The target is a rhodanese domain-containing protein from Helicobacter.

Target sequence: MQYYGKNYKSLAKAVYKEDLKDILENEEWICVDIRMPEDFRRGHLRGARNITTQEELQEVLNQDKKILINCYLGHSASLLGTDLVEAGYLNIYYLDEAVANCL

Starting nanobody, numbered sequentially along its chain: QVQLVETGGGLVQPGGSLRLSCTASGFDLEQFYMNWVRQAPGKGLEWLSGISMFDIRTYYADSVKGRFTISRDNAKNTLYLQMNSLQPDDTAVYFCARDGDSPGDDDFDYWGQGTQVTVSS

All structures here are predicted, and every effect on binding comes from a computed interface score rather than a measurement.

## Trial 1

Problem: What happens on mutating the binder's tyrosine 33 to isoleucine, arginine 57 to tyrosine and aspartate 99 to serine?

Solution: The variant is far inferior by the score, and the starting design remains the current lead. There, Tyr33 in CDR1 hydrogen-bonds to the target's Asp83 and Leu79 backbone, Arg57 in CDR2 forms a salt bridge with target Glu86, and Asp99 in CDR3 grazes Leu79. Isoleucine lacks tyrosine's hydroxyl, which may matter, but the variant has no reliable pose to inspect.

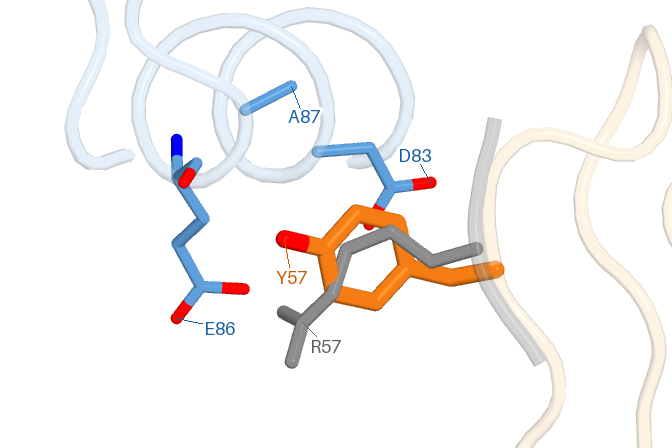
Arginine 57 to tyrosine, with the old side chain gray, the new one orange, and target Asp83, Glu86 and Ala87 blue. The close-ups each come from a single predicted structure, whose polar contacts are dashed; the text counts only contacts that most of the models share.

## Trial 2

Problem: How does the binder fare with phenylalanine 54 to threonine, aspartate 101 to phenylalanine and glycine 104 to asparagine?

Solution: By the score, it is far inferior. In the current lead, Phe54 of CDR2 nestles against target residues including Ile34, Ile51, Leu57 and Leu80. In CDR3, Asp101 hydrogen-bonds to target Tyr72, His75 and Ser76, while Gly104 brushes target Tyr8. The variant cannot be placed confidently, but shrinking a hydrophobic anchor and removing a polar one are both plausible costs.

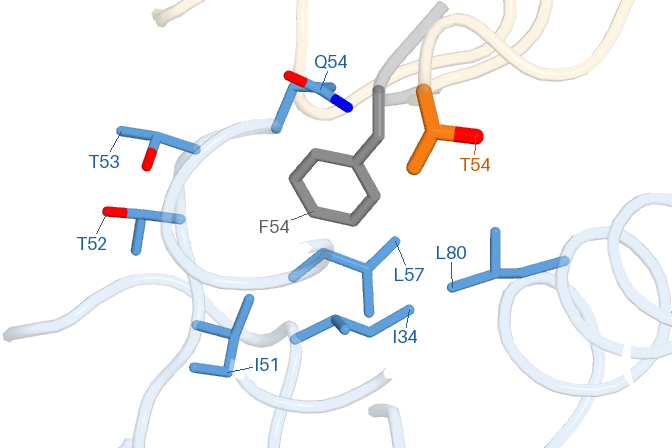
Phenylalanine 54 to threonine, overlaid on the earlier pose, among target Ile34, Ile51, Leu57 and Leu80.

## Trial 3

Problem: What follows from serine 52 to asparagine, aspartate 101 to threonine and glycine 104 to leucine?

Solution: This design is far inferior by the score. Binder Ser52 (CDR2) and Gly104 only skim target Asp83 and Tyr8, respectively, so Asp101 has the most contacts to lose. Threonine may be a poor substitute for its carboxylate, though without a dependable pose, crowding by the other replacements is also possible.

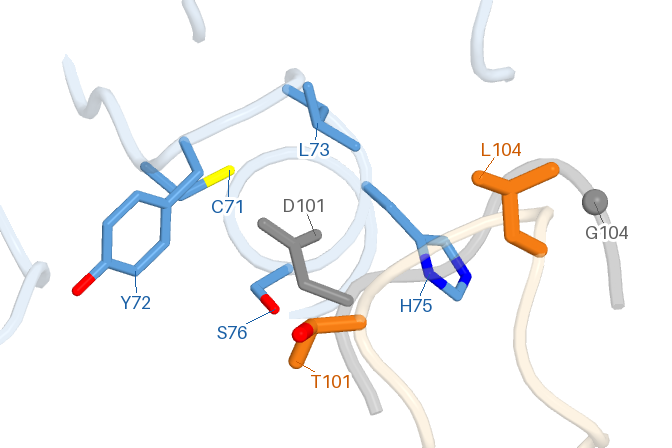
Aspartate 101 to threonine and glycine 104 to leucine, overlaid on the earlier pose, near target Tyr72, His75 and Ser76.

## Trial 4

Problem: Do tyrosine 33 to isoleucine, arginine 57 to histidine and aspartate 101 to histidine help?

Solution: No, the result is far inferior by the score. All three original side chains make hydrogen bonds or a salt bridge to the target, so polar contacts in every CDR are at risk together. No trustworthy pose emerges, and the blame cannot be divided.

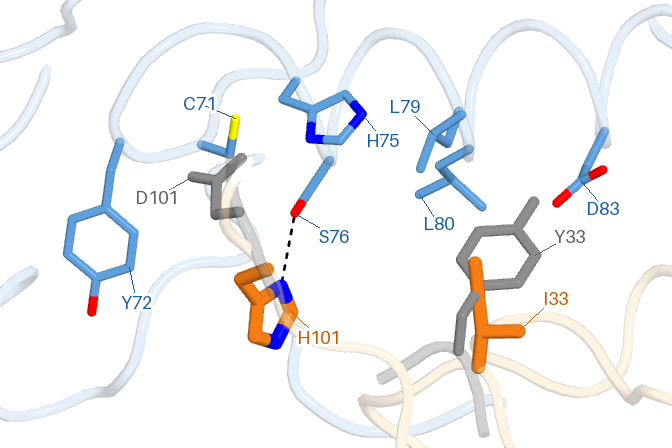
Aspartate 101 to histidine and tyrosine 33 to isoleucine, with target His75, Ser76, Leu79 and Asp83.

## Trial 5

Problem: What about glutamate 30 to threonine, phenylalanine 54 to serine and isoleucine 56 to phenylalanine?

Solution: The combination proves far inferior by the score. In the current lead, Glu30 (CDR1) hydrogen-bonds to the target's Gln54 backbone, and Ile56 (CDR2) rests on target Asp83 and Leu84. Small, polar serine probably leaves the hydrophobic patch under binder Phe54 unfilled, although the new pose is too uncertain to confirm this.

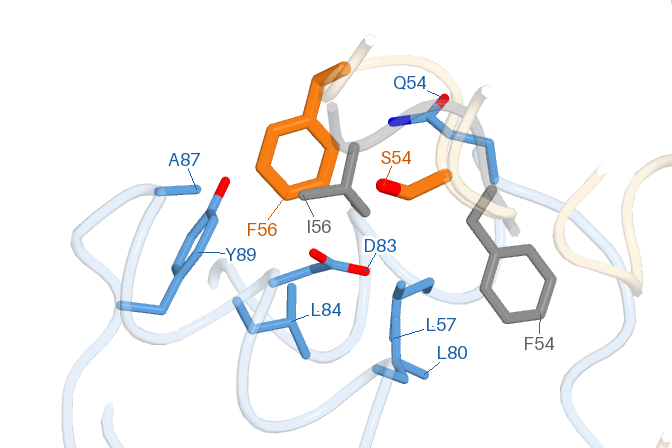
Phenylalanine 54 to serine and isoleucine 56 to phenylalanine, overlaid on the earlier pose, near target Leu57, Leu80 and Leu84.

## Trial 6

Problem: What does glutamine 31 to methionine do on its own?

Solution: The design is superior by the score and becomes the current lead. Gln31 in CDR1 lies against target Thr52. Methionine keeps that contact and also reaches target Met36, suggesting that a flexible, nonpolar side chain suits these loops. Binder Tyr33 also gains a hydrogen bond to the target's Leu80 backbone.

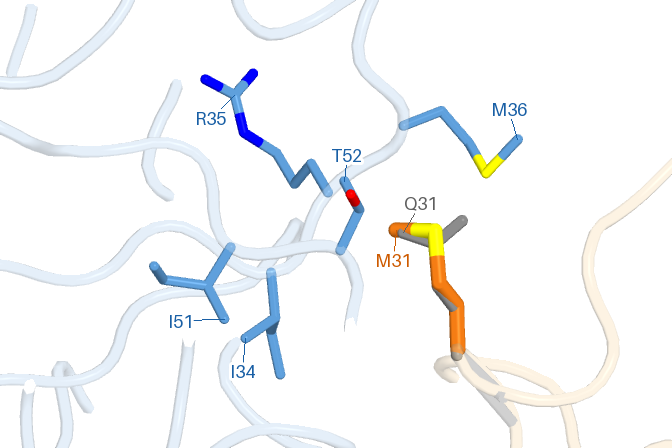
Glutamine 31 to methionine, beside target Met36 and Thr52.

## Trial 7

Problem: How do serine 102 to arginine, glycine 104 to glutamate and aspartate 107 to glycine, all in CDR3, compare?

Solution: The score is about level, so the current lead stays. Binder Ser102 and Gly100 lose their backbone hydrogen bonds to target His75, Asp101 loses contacts with target Cys71 and Leu73, and none of the new residues engages steadily. The contacts do not explain why these losses cost so little.

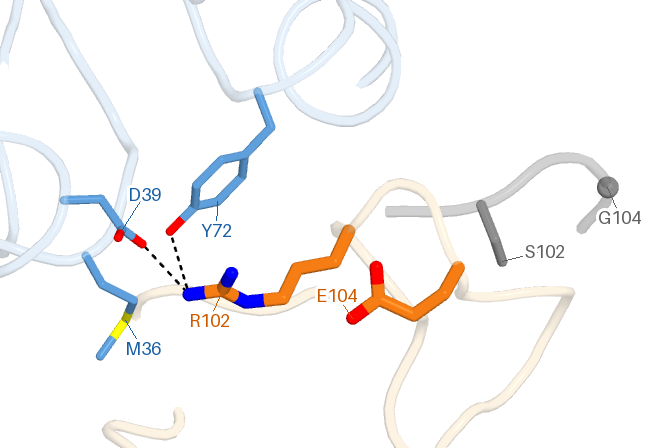
Serine 102 to arginine and glycine 104 to glutamate, with the old binder overlaid on the new pose, near target Met36, Asp39 and Tyr72.

## Trial 8

Problem: What comes of aspartate 28 to proline, aspartate 101 to glutamine and glycine 104 to glutamate?

Solution: The variant roughly ties by the score and is not kept. Position 28 in CDR1, previously without a steady partner, now meets target Met36. Binder Gln101 still leans on target Tyr72 but gives up aspartate's hydrogen bonds to the target backbone, and Glu104 finds no lasting contact. A gain and a loss may be cancelling.

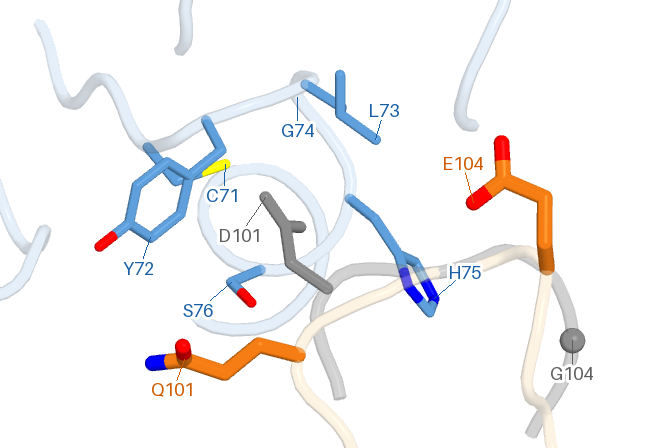
Aspartate 101 to glutamine and glycine 104 to glutamate, along target Cys71 through Ser76.

## Trial 9

Problem: What if aspartate 28 to proline comes with isoleucine 56 to valine and glycine 100 to serine?

Solution: Far superior by the score, this becomes the current lead. Pro28 again meets target Met36, and the smaller Val56 retains isoleucine's contacts with target Asp83 and Leu84. In CDR3, position 100 loses its backbone hydrogen bond to target His75, while Pro103 settles against target Tyr8. The added nonpolar packing may outweigh this loss and others at binder Phe54 and Asp101, but no single mutation can be credited.

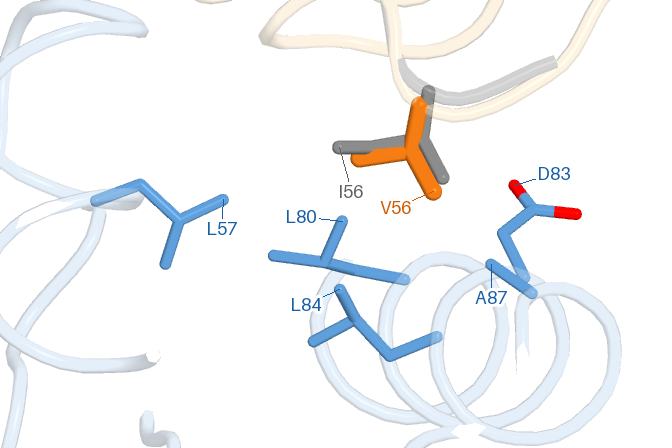
Isoleucine 56 to valine, near target Leu80, Asp83 and Leu84.

## Trial 10

Problem: Where do glutamate 30 to alanine, phenylalanine 32 to leucine and aspartate 101 to glutamate leave the design?

Solution: They leave it far inferior by the score. Binder position 30 loses its hydrogen bond to the target's Gln54 backbone, and Leu32 in CDR1 scarcely reaches target Met36, where phenylalanine sits snugly. Glu101 keeps the charge but loses the hydrogen bond to target Ser76, suggesting that length matters there.

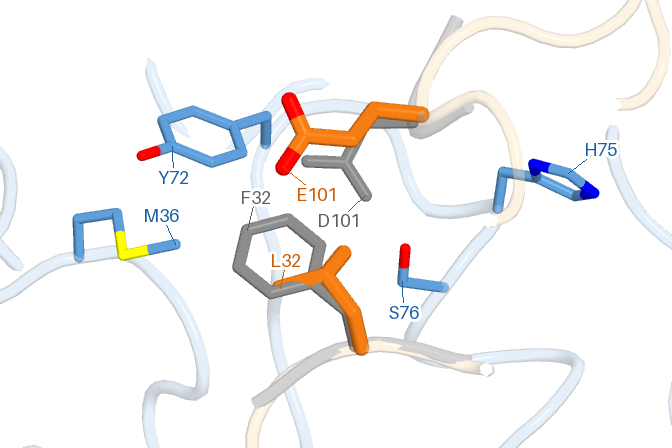
Aspartate 101 to glutamate and phenylalanine 32 to leucine, with target Met36, His75 and Ser76.

## Trial 11

Problem: What is the effect of aspartate 101 to glutamine alone?

Solution: The mutant is inferior by the score. The binder's hydrogen bond to target Ser76 gives way to glancing contacts with Tyr72, His75 and Ser76, and binder Tyr59 stops packing against target Asp83. A short carboxylate seems to fit the start of this target helix better than a longer, neutral amide.

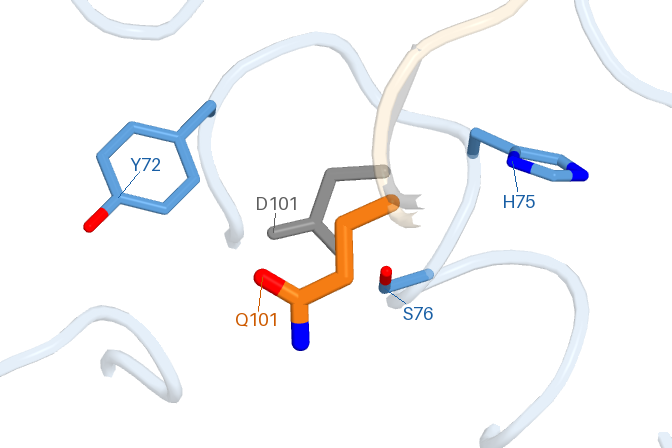
Aspartate 101 to glutamine, facing target Tyr72, His75 and Ser76.

## Trial 12

Problem: How does aspartate 101 to glutamine fare alongside serine 102 to arginine and proline 103 to serine?

Solution: The score is essentially unchanged, and the current lead stands. Binder Gln101 trades the bond to target Ser76 for packing against Tyr72, and Ser103 loses proline's close fit with target Tyr8 and Leu73. Whereas Ser102 only skims Leu73, Arg102 lies against Tyr72 and forms a salt bridge with target Asp39, which may compensate.

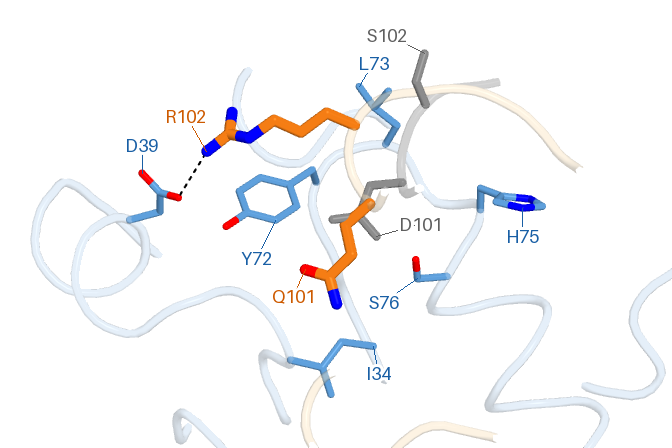
Aspartate 101 to glutamine and serine 102 to arginine, with target Asp39, Tyr72 and Ser76.

## Trial 13

Problem: Do arginine 57 to alanine, serine 102 to arginine and glycine 104 to glutamate help?

Solution: Yes, the variant is superior by the score and takes over as the current lead. Ala57 still touches target Asp83 but gives up arginine's salt bridge to it and contact with Glu86. Binder Tyr59 now hydrogen-bonds to Glu86, perhaps using the vacated space. Arg102 rests on target Leu73 and Glu104 gains a hydrogen bond to target Tyr8, while Tyr33 loses its bond to the target's Leu80 backbone. Both CDR3 mutations also appear in the level result of trial 7, so their value probably depends on context.

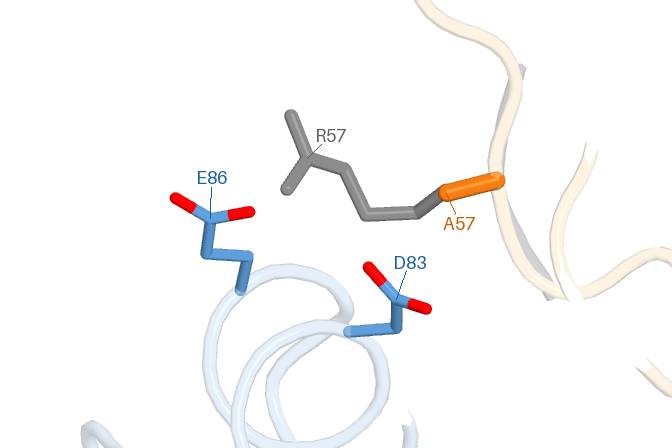
Arginine 57 to alanine, opposite target Asp83 and Glu86.

## Trial 14

Problem: What results from phenylalanine 32 to leucine, serine 52 to arginine and proline 103 to threonine?

Solution: By the score, the design is far inferior. Binder Arg52 and Arg102 gain salt bridges to target Asp83 and Asp39, respectively. However, Leu32 hardly reaches target Met36, Thr103 loosens proline's fit against target Tyr8 and His75, and Tyr59 loses its bond to target Glu86. New charge pairs apparently do not make up for these losses.

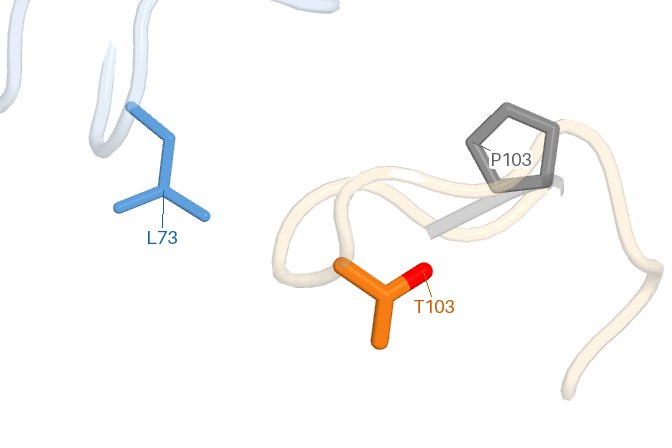
Proline 103 to threonine, with the old binder overlaid on the new pose, beside target Leu73.

## Trial 15

Problem: With Arg102 and Glu104 now in the binder, what does aspartate 101 to glutamine do?

Solution: It makes the design far inferior by the score. Gln101 merely brushes target Tyr72 and Ser76, losing the hydrogen bond to the latter. The bonds from binder Tyr59 to target Glu86 and from Glu104 to target Tyr8 also vanish, so Asp101 may help position the wider interface.

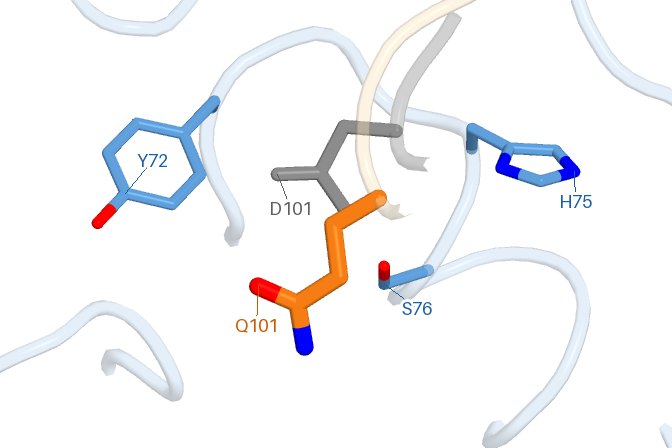
Aspartate 101 to glutamine, next to target Tyr72, His75 and Ser76.

## Trial 16

Problem: How does the binder respond to glutamate 30 to glutamine, methionine 31 to histidine and phenylalanine 54 to methionine?

Solution: It comes out far inferior by the score. His31 adds hydrogen bonds to the target backbone at Ile34, Arg35 and Met36. Yet Gln30 loses the bond to target Gln54, and Met54 misses target Ile34, Gln54 and Leu80, all reached by phenylalanine. Losing the broad aromatic ring is a likely cost, though it is not isolated here.

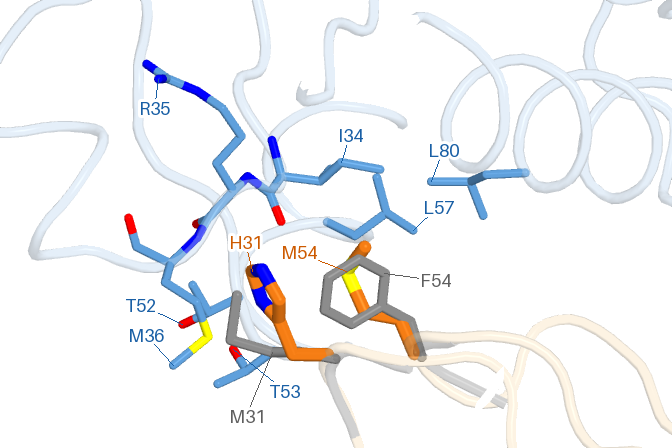
Phenylalanine 54 to methionine and methionine 31 to histidine, among target Ile34, Met36, Leu57 and Leu80.

## What this target wants

The best design comes from trial 13 and also carries the mutations of trials 6 and 9. It is far superior to the start by the score, with a confidently predicted interface.

Final sequence: QVQLVETGGGLVQPGGSLRLSCTASGFPLEMFYMNWVRQAPGKGLEWLSGISMFDVATYYADSVKGRFTISRDNAKNTLYLQMNSLQPDDTAVYFCARDSDRPEDDDFDYWGQGTQVTVSS

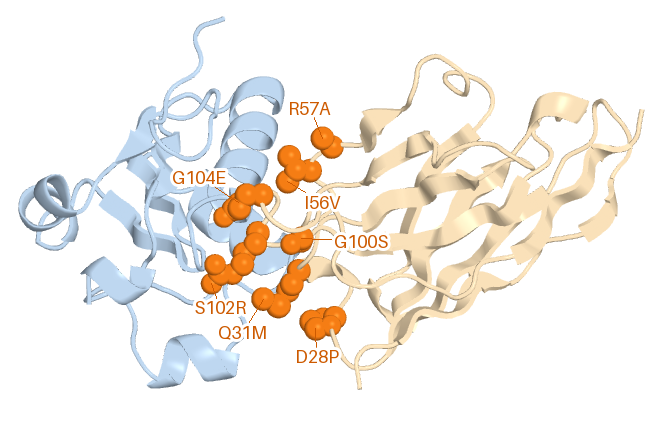
The final complex, with the target pale blue, the binder pale orange and side chains that differ from the start as orange spheres.

The predictions favor a hydrophobic center, with binder Met53 and aromatic Phe54 covering the patch around target Ile34 and Leu80. Beside it, they favor nonpolar Pro28, Met31 and Phe32 around target Met36, and Glu30 bonding to the target's Gln54 backbone.

Along the target helix from Leu79 to Glu86, the preferred design has tyrosines at 33 and 59 and small nonpolar residues at 56 and 57, with no need for a salt bridge. In CDR3, short, acidic Asp101 bonds to target Ser76, Arg102 lies on target Leu73, and Pro103 and Glu104 engage target Tyr8.

The predictions argue most directly against replacing Asp101, since designs that do so tie at best. They also disfavor replacing Glu30, Phe32, Tyr33, Ser52 or Phe54, although that evidence comes only from combined mutations. Extra salt bridges or hydrogen bonds are not expected to help when they come at the expense of close packing.